# A nanobody on the helical face of an anti-sigma factor antagonist

The surface this nanobody covered on its target, a bacterial anti-sigma factor antagonist, was mostly helical. Leucines and valines formed a hydrophobic patch, accompanied by lysines, arginines and a short loop bearing a phenylalanine and an aspartate. All structures and binding effects described here were predicted by computation, and none was measured.

Target sequence: MTVSLRGTREVRDKYQIFRLTGLLDAFSEPTFCKVIEGYVEQGPKDVIISLAQIDFIDSSGLGALVKLVKKAKTEGGSLQIVTNARVTQTVKLVRLEKFFSLRSTLEAAIEYLEKA

Starting nanobody: QVQLQESGGGLVQPGGSLRLSCAASGFTFSSSIFSWVRQAPGEGREWVSSIFPSPNFTWYADSVKGRFTIARDNVKNTLYLLMDSLKSDDTAVYYCAKYNASRTGPSGYYWGQGTQVTVSS

A model of the two together, with the target as the first chain:
Amino acid sequence: MTVSLRGTREVRDKYQIFRLTGLLDAFSEPTFCKVIEGYVEQGPKDVIISLAQIDFIDSSGLGALVKLVKKAKTEGGSLQIVTNARVTQTVKLVRLEKFFSLRSTLEAAIEYLEKA
Amino acid sequence: QVQLQESGGGLVQPGGSLRLSCAASGFTFSSSIFSWVRQAPGEGREWVSSIFPSPNFTWYADSVKGRFTIARDNVKNTLYLLMDSLKSDDTAVYYCAKYNASRTGPSGYYWGQGTQVTVSS
């Protein structure tokens, strides 16, 4: 795990939460993607990734999120993304706002999954 | 310096096909998100399709799904739009666009000069 991207993992009964800080970019995304994919394979299939505290995301970081959406779906679950203003703007610029499940707060993402 | 040059446009009859190309230089092609965007006379720009570098994910506007294919050749640094089953409504200038993520300012796109596609009987 690189110093530029840091995260914590919290596991609940039916979903797991990753909270990330720093830079999600070409340098950090390969390790990030592989680690998350492993936890999706071995743990709860519904996933929340919080980017609320992310400082920057580039094309490679967006690509990693696309891969993880597909991975969660393949495993029978879903991926919820807690966003911030910069991440939301980036997602809209690349026209992926309807592809991702974006939530404004971690609580909103949790409520969505607990009502399912 | 980012450079994007479209080619392959022309006049085609309805039902016909064209392949557009976009030659790119001045940046790392293989790690970039690209889009095709079109503009008909007197109208705003309309997004057509995008492609990610990895996992080579593509997506399309509803108006072109099933008829258009976006592709990339990372060896030749060239983006493609294969257009099949063309309709008069597809008449437009088609632009290649490269997404630019900026750490210090607003993110946006670099644009090519465009290539004209005209679908007319």
């Amino acid at each position: 795990m690189t110093v530029s991207l840091r995260g914590t993992r919290e596991v609940r009964d039916k979903y797991q939460i990753f909270r990330l800080t720093g830079l999600l970019d070409a340098f950090s995304e390969p390790t990030f993607c592989k680690v998350i994919e492993g936890y999706v394979e071995q743990g709860p299939k519904d996933v929340i990734i919080s980017l609320a505290q992310i400082d920057f995301i580039d094309s490679s970081g967006l690509g990693a999120l696309v891969k993880l959406v597909k991975k969660a779906k393949t495993e029978g679950g879903s991926l919820q993304i807690v966003t911030n203003a910069r991440v939301t703007q980036t997602v809209k610029l690349v026209r992926l706002e309807k592809f991702f499940s974006l939530r404004s707060t971690l609580e909103a993402a949790i409520e969505y999954l607990e009502k399912a | 310096q980012v450079q994007l040059q479209e080619s392959g446009g022309g006049l085609v009859q309805p039902g016909g096909s064209l392949r557009l190309s976009c030659a790119a230089s001045g940046f790392t092609f293989s790690s970039s998100i690209f889009s095709w965007v079109r503009q008909a006379p007197g109208e705003g720009r309309e997004w057509v399709s995008s492609i990610f570098p990895s996992p080579n994910f593509t997506w399309y506007a509803d108006s072109v799904k099933g008829r258009f294919t976006i592709a990339r050749d990372n060896v030749k640094n060239t983006l493609y739009l294969l257009m099949d089953s063309l309709k008069s409504d597809d008449t437009a200038v088609y632009y290649c666009a490269k997404y630019n993520a900026s750490r210090t300012g607003p993110s946006g796109y670099y644009w090519g000069q465009g290539t004209q596609v005209t679908v007319s009987s």

Numbering is sequential along each chain and follows no antibody scheme. At the start, the binder's CDR2 laid F52, P55 and F57 along the target helix carrying L62, V66 and K70, while I33 of CDR1 met target S59 and L62. Binder W47 and W59 engaged target R95. CDR3 spanned target F56, D58, R86, L93 and V94. Each step put one mutation into the parent, meaning the best design up to that point.

## The CDR2 face and the base of CDR3

There was reason to expect that P55Q, in CDR2, made binding neither stronger nor weaker. The proline had rested against target K67, whereas the glutamine found no lasting partner. Elsewhere, binder Y99 picked up target T90. Either the proline contact was worth little or the new one offset its loss, and the parent was kept.

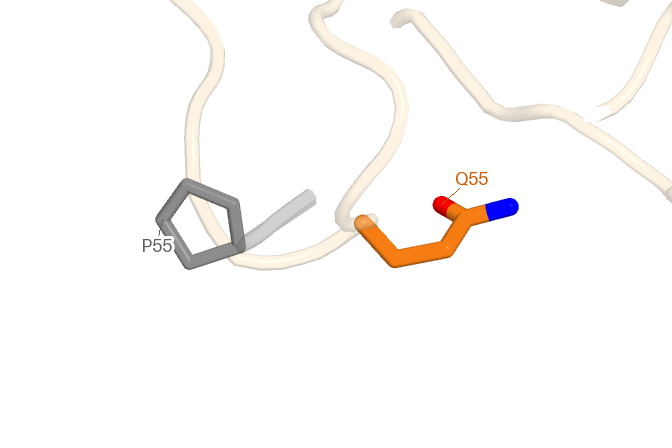
P55Q is shown with the old binder laid onto the new pose, the old side chain gray and the new orange; target residues are blue in close-ups, though none is near enough here. Only one of the repeated predictions is pictured each time, with dashes for its possible hydrogen bonds; only those that persist from model to model count as bonds in the text.

With Y109N engineered into CDR3, the target was predicted to find the binder a looser partner. The tyrosine had hydrogen-bonded to the backbone of target L93, a residue the asparagine only grazed. New contacts from binder I33 to target V94 and binder Y99 to target T90 did not compensate. A short, polar side chain probably covered the leucine poorly, and Y109 stayed.

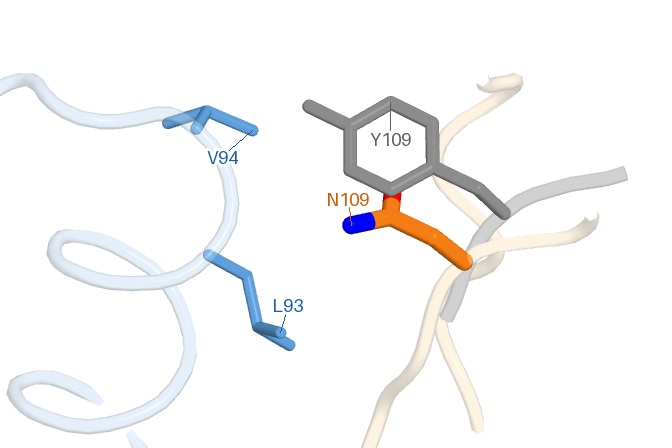
Y109N is shown with target L93 and V94.

Grafting F57D onto the parent greatly loosened its modelled grip. This CDR2 phenylalanine had lain against target V66, K70 and F99. With aspartate there, the complex could not be placed reliably, so no new contacts could be read. The likely cause was the exchange of a large nonpolar ring for a charge that is costly to bury, even near a lysine. The mutation was dropped.

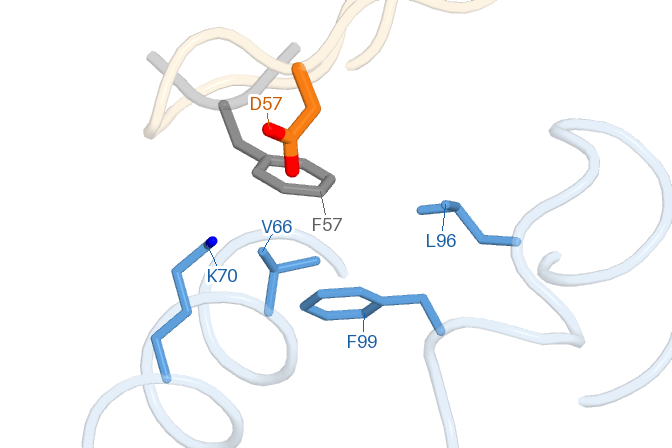
F57D is shown with target V66, K70, L96 and F99.

## Along the CDR3 loop

R103W rendered the binder less potent in predicted binding. The arginine had leaned on target F56 while its backbone hydrogen-bonded to target R86. Tryptophan kept F56 and spread onto target L23 and D55, but the hydrogen bond disappeared. The bulky ring may have drawn the loop away from R86, and the extra packing did not repay the change. R103 was retained.

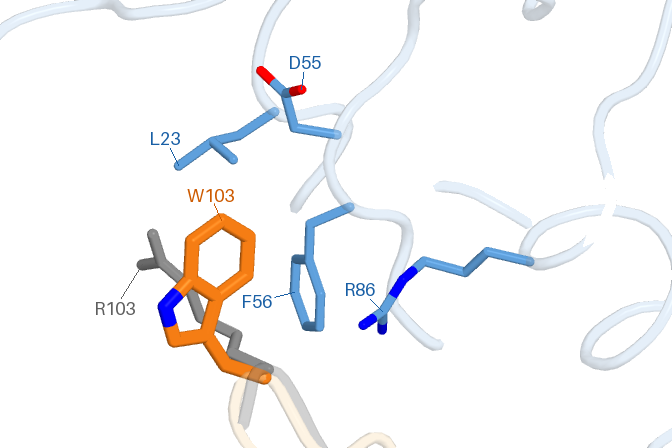
R103W is shown with target L23, D55, F56 and R86.

The neighbouring mutation S102V could be expected to leave binding about as strong as before. Valine preserved the serine's backbone hydrogen bond to target R86, and binder G105 added a backbone bond to the same arginine. A main-chain interaction needs no serine hydroxyl, which probably explained the tolerance. The parent did not change.

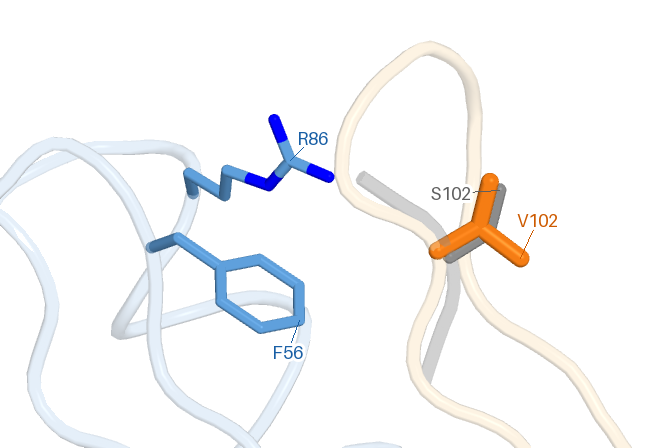
S102V is shown with target F56 and R86.

Once Y99F was built into the binder, the target was predicted to find it a tighter partner. The tyrosine had sat against target L93 and V94, and phenylalanine held both while also reaching T90. The two side chains differ only by a hydroxyl, which is expensive to strip of water unless it finds a hydrogen-bonding partner. Removing it plausibly let the ring settle against this largely nonpolar helix. The Y99F design became the parent.

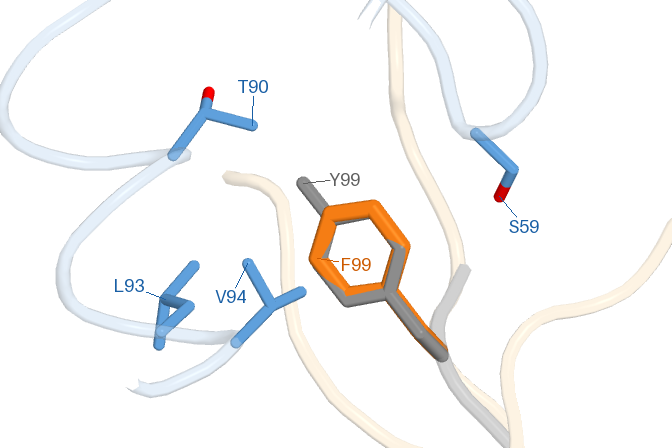
Y99F is shown with target S59, T90, L93 and V94.

Adding S102D to this new parent left its computed grip essentially unchanged. Aspartate made the same backbone hydrogen bond to target R86 as serine. An acid beside an arginine might suggest a salt bridge, but none appeared, and the serine was kept.

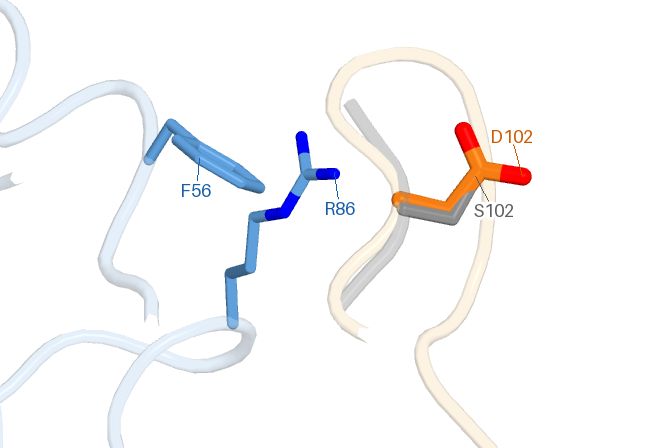
S102D is shown with target F56 and R86.

## CDR2 and the helix around target V66

F57Y rendered the binder neither more nor less potent in modelled binding. Where phenylalanine had touched target V66, K70 and F99, tyrosine kept steady contact only with K70. Set beside the aspartate result, this suggested that an uncharged aromatic ring mattered more than its exact contacts. F57 remained in the parent.

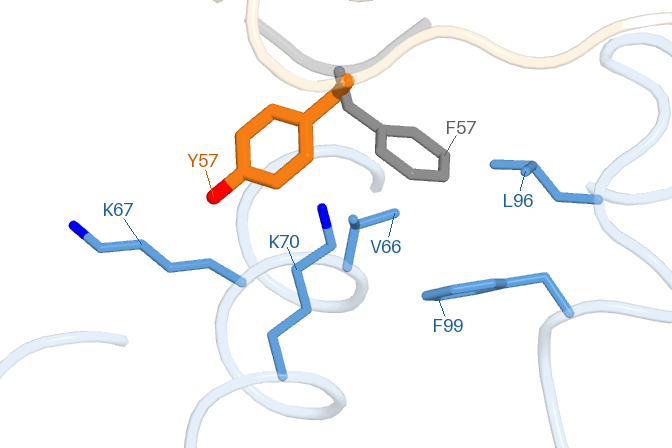
F57Y is shown with target V66, K67, K70, L96 and F99.

There was reason to expect that F52L made binding much stronger. In the starting design, this CDR2 phenylalanine had touched target L62, G63, V66 and L96, but in the current parent it held only L96. Leucine lay against target V66 instead. A smaller, branched hydrophobe may have fitted the helix more comfortably than a rigid ring, although the exchange of contacts alone did not explain so large a gain. F52L was carried forward with Y99F.

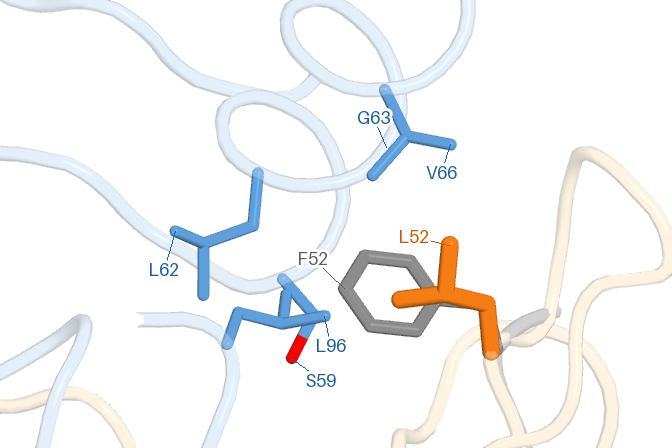
F52L is shown with target S59, L62, G63, V66 and L96.

## Around target L93 and V94

With Y109M engineered into CDR3, the target was expected to find the binder much the same partner. Methionine gave up the tyrosine's hydrogen bond to the backbone of target L93 and packed against that residue instead. Binder F99 gained target L62 and binder S107 made a backbone hydrogen bond to target Q89, while binder P55 lost target V66. A long nonpolar side chain apparently could stand in for tyrosine where asparagine could not. The parent was retained.

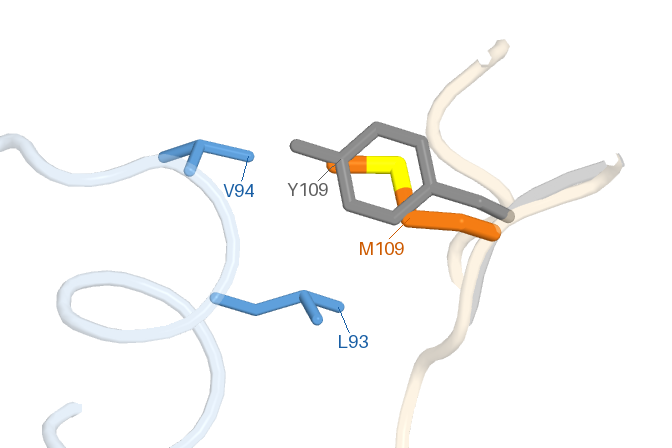
Y109M is shown with target L93 and V94.

Grafting I33F onto the parent's CDR1 left its predicted hold on the target about the same. Isoleucine had contacted target S59, L62 and V94, and phenylalanine kept only V94. Meanwhile binder F99 gained target D58, S59 and L62, so it seemed to take over the surface that position 33 had given up. The mutation was not adopted.

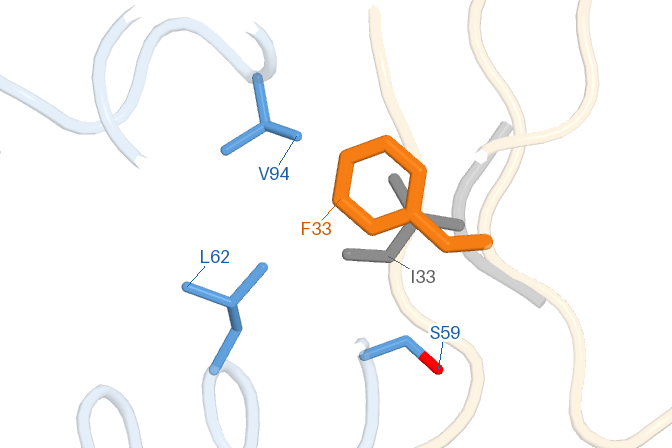
I33F is shown with target S59, L62 and V94.

## CDR3 beside target R86

T104S rendered the binder no more and no less potent in computed binding. The threonine had only brushed target R86, and serine made no persistent contact. Binder L52 gained target G63, while binder S102 lost its backbone hydrogen bond to R86. Neither that bond nor the threonine's methyl group appeared essential, and the parent stood.

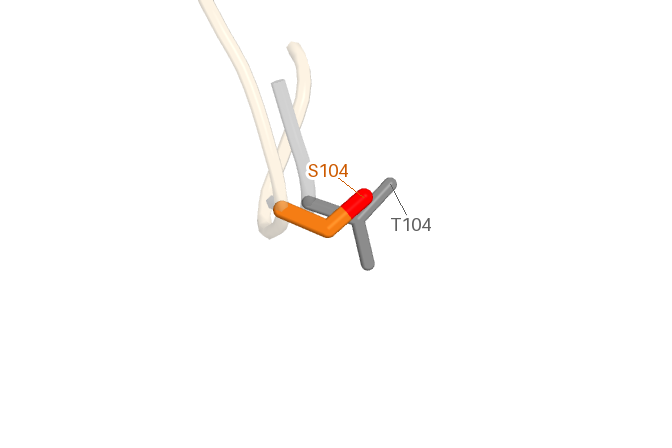
T104S is shown with no target residue close enough to be drawn.

S102H gave reason to expect weaker binding. Histidine settled against target F56 in place of the serine's backbone hydrogen bond to target R86. Binder R103 lost F56, and in CDR2, P55 came away from target G63 and V66 while P53 gained target S59. The R86 bond had been lost without penalty in the previous step, so the wider rearrangement was the likelier cause. The ring may have shifted the binder in a way that the smaller valine and aspartate had not. S102 stayed.

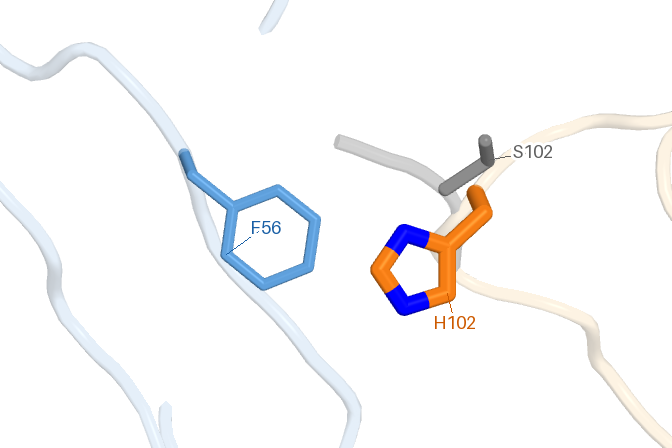
S102H is shown with target F56.

## CDR1 and CDR3 across target S59 and L93

With S31A introduced into CDR1, the target was predicted to find the binder an unchanged partner. Serine and alanine both just skimmed target S59, so the hydroxyl seemed to contribute little at this edge of the interface. The parent was left as it was.

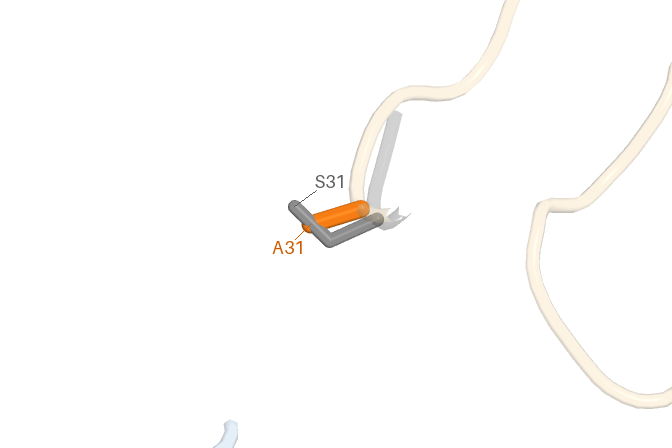
S31A is shown with no target residue near enough to be drawn.

Placing Y109F in the parent's CDR3 left its modelled grip about where it had been. Without the hydroxyl, the hydrogen bond to the backbone of target L93 was gone, but the ring lay against that leucine, and binder L52 gained target G63. Together with the methionine and asparagine results, this implied that nonpolar bulk could serve here without the bond. Y109 was kept.

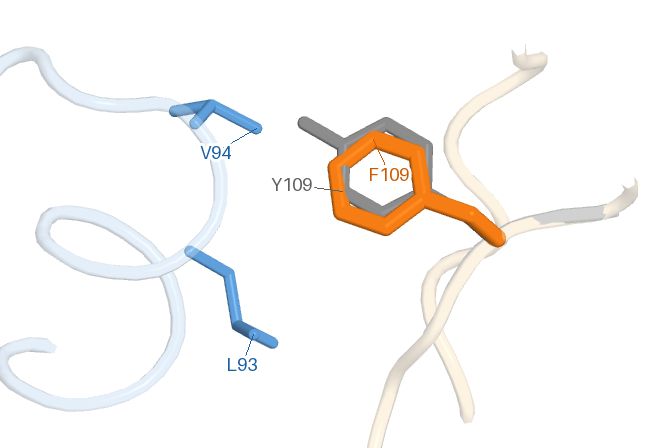
Y109F is shown with target L93 and V94.

I33L, in CDR1, rendered the binder more potent in predicted binding. Leucine kept the isoleucine's contacts with target S59 and V94 and released L62. Around it, binder L52 gained target G63, binder P53 gained target S59, and binder F99 gained target D58. In CDR3, S102 and R103 lost their backbone hydrogen bonds to target R86, and R103 also left target F56. Moving the side-chain branch one carbon outward may have let the central residues seat better, enough to outweigh those losses. The mutation was carried forward.

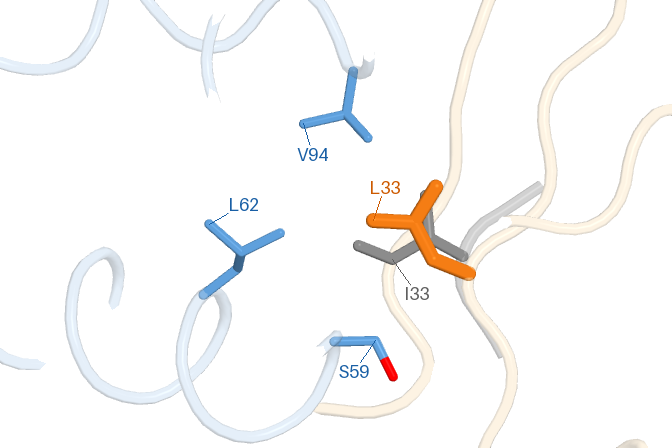
I33L is shown with target S59, L62 and V94.

## The whole interface

The best design of the series combined I33L, F52L and Y99F. It ranked far above the start in predicted binding, and its interface was modelled with confidence.

Final nanobody: QVQLQESGGGLVQPGGSLRLSCAASGFTFSSSLFSWVRQAPGEGREWVSSILPSPNFTWYADSVKGRFTIARDNVKNTLYLLMDSLKSDDTAVYYCAKFNASRTGPSGYYWGQGTQVTVSS

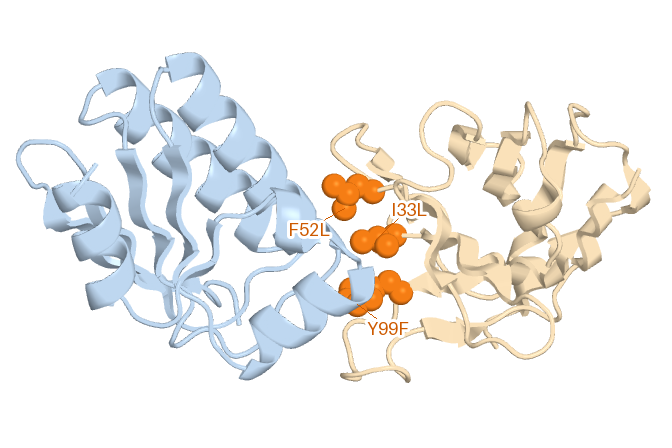
The final complex is shown with the target pale blue, the binder pale orange, and the side chains of I33L, F52L and Y99F as orange spheres.

What the predictions favored against this target was a hydrophobic centre with side chains of the right shape. That meant leucine at binder position 52 against target G63 and V66, leucine at 33 against target S59 and V94, and phenylalanine at 99 against target T90, L93 and V94. Larger was not necessarily better, since phenylalanine was far inferior to leucine at 52 and brought no gain at 33.

Around that centre, the predictions favored an aromatic ring at binder position 57, beside target V66 and K70, and a large side chain at 109, where tyrosine, phenylalanine and methionine all served against target L93. Binder W47 and W59 held the region around target R95, and binder A101 lay against target F56 and D58, but these positions were never varied. Binder positions 31, 55 and 104 tolerated the mutations tried, and 102 accepted serine, valine or aspartate. The changes to avoid were aspartate at 57 above all, then a short polar residue at 109 and bulky rings at 102 or 103.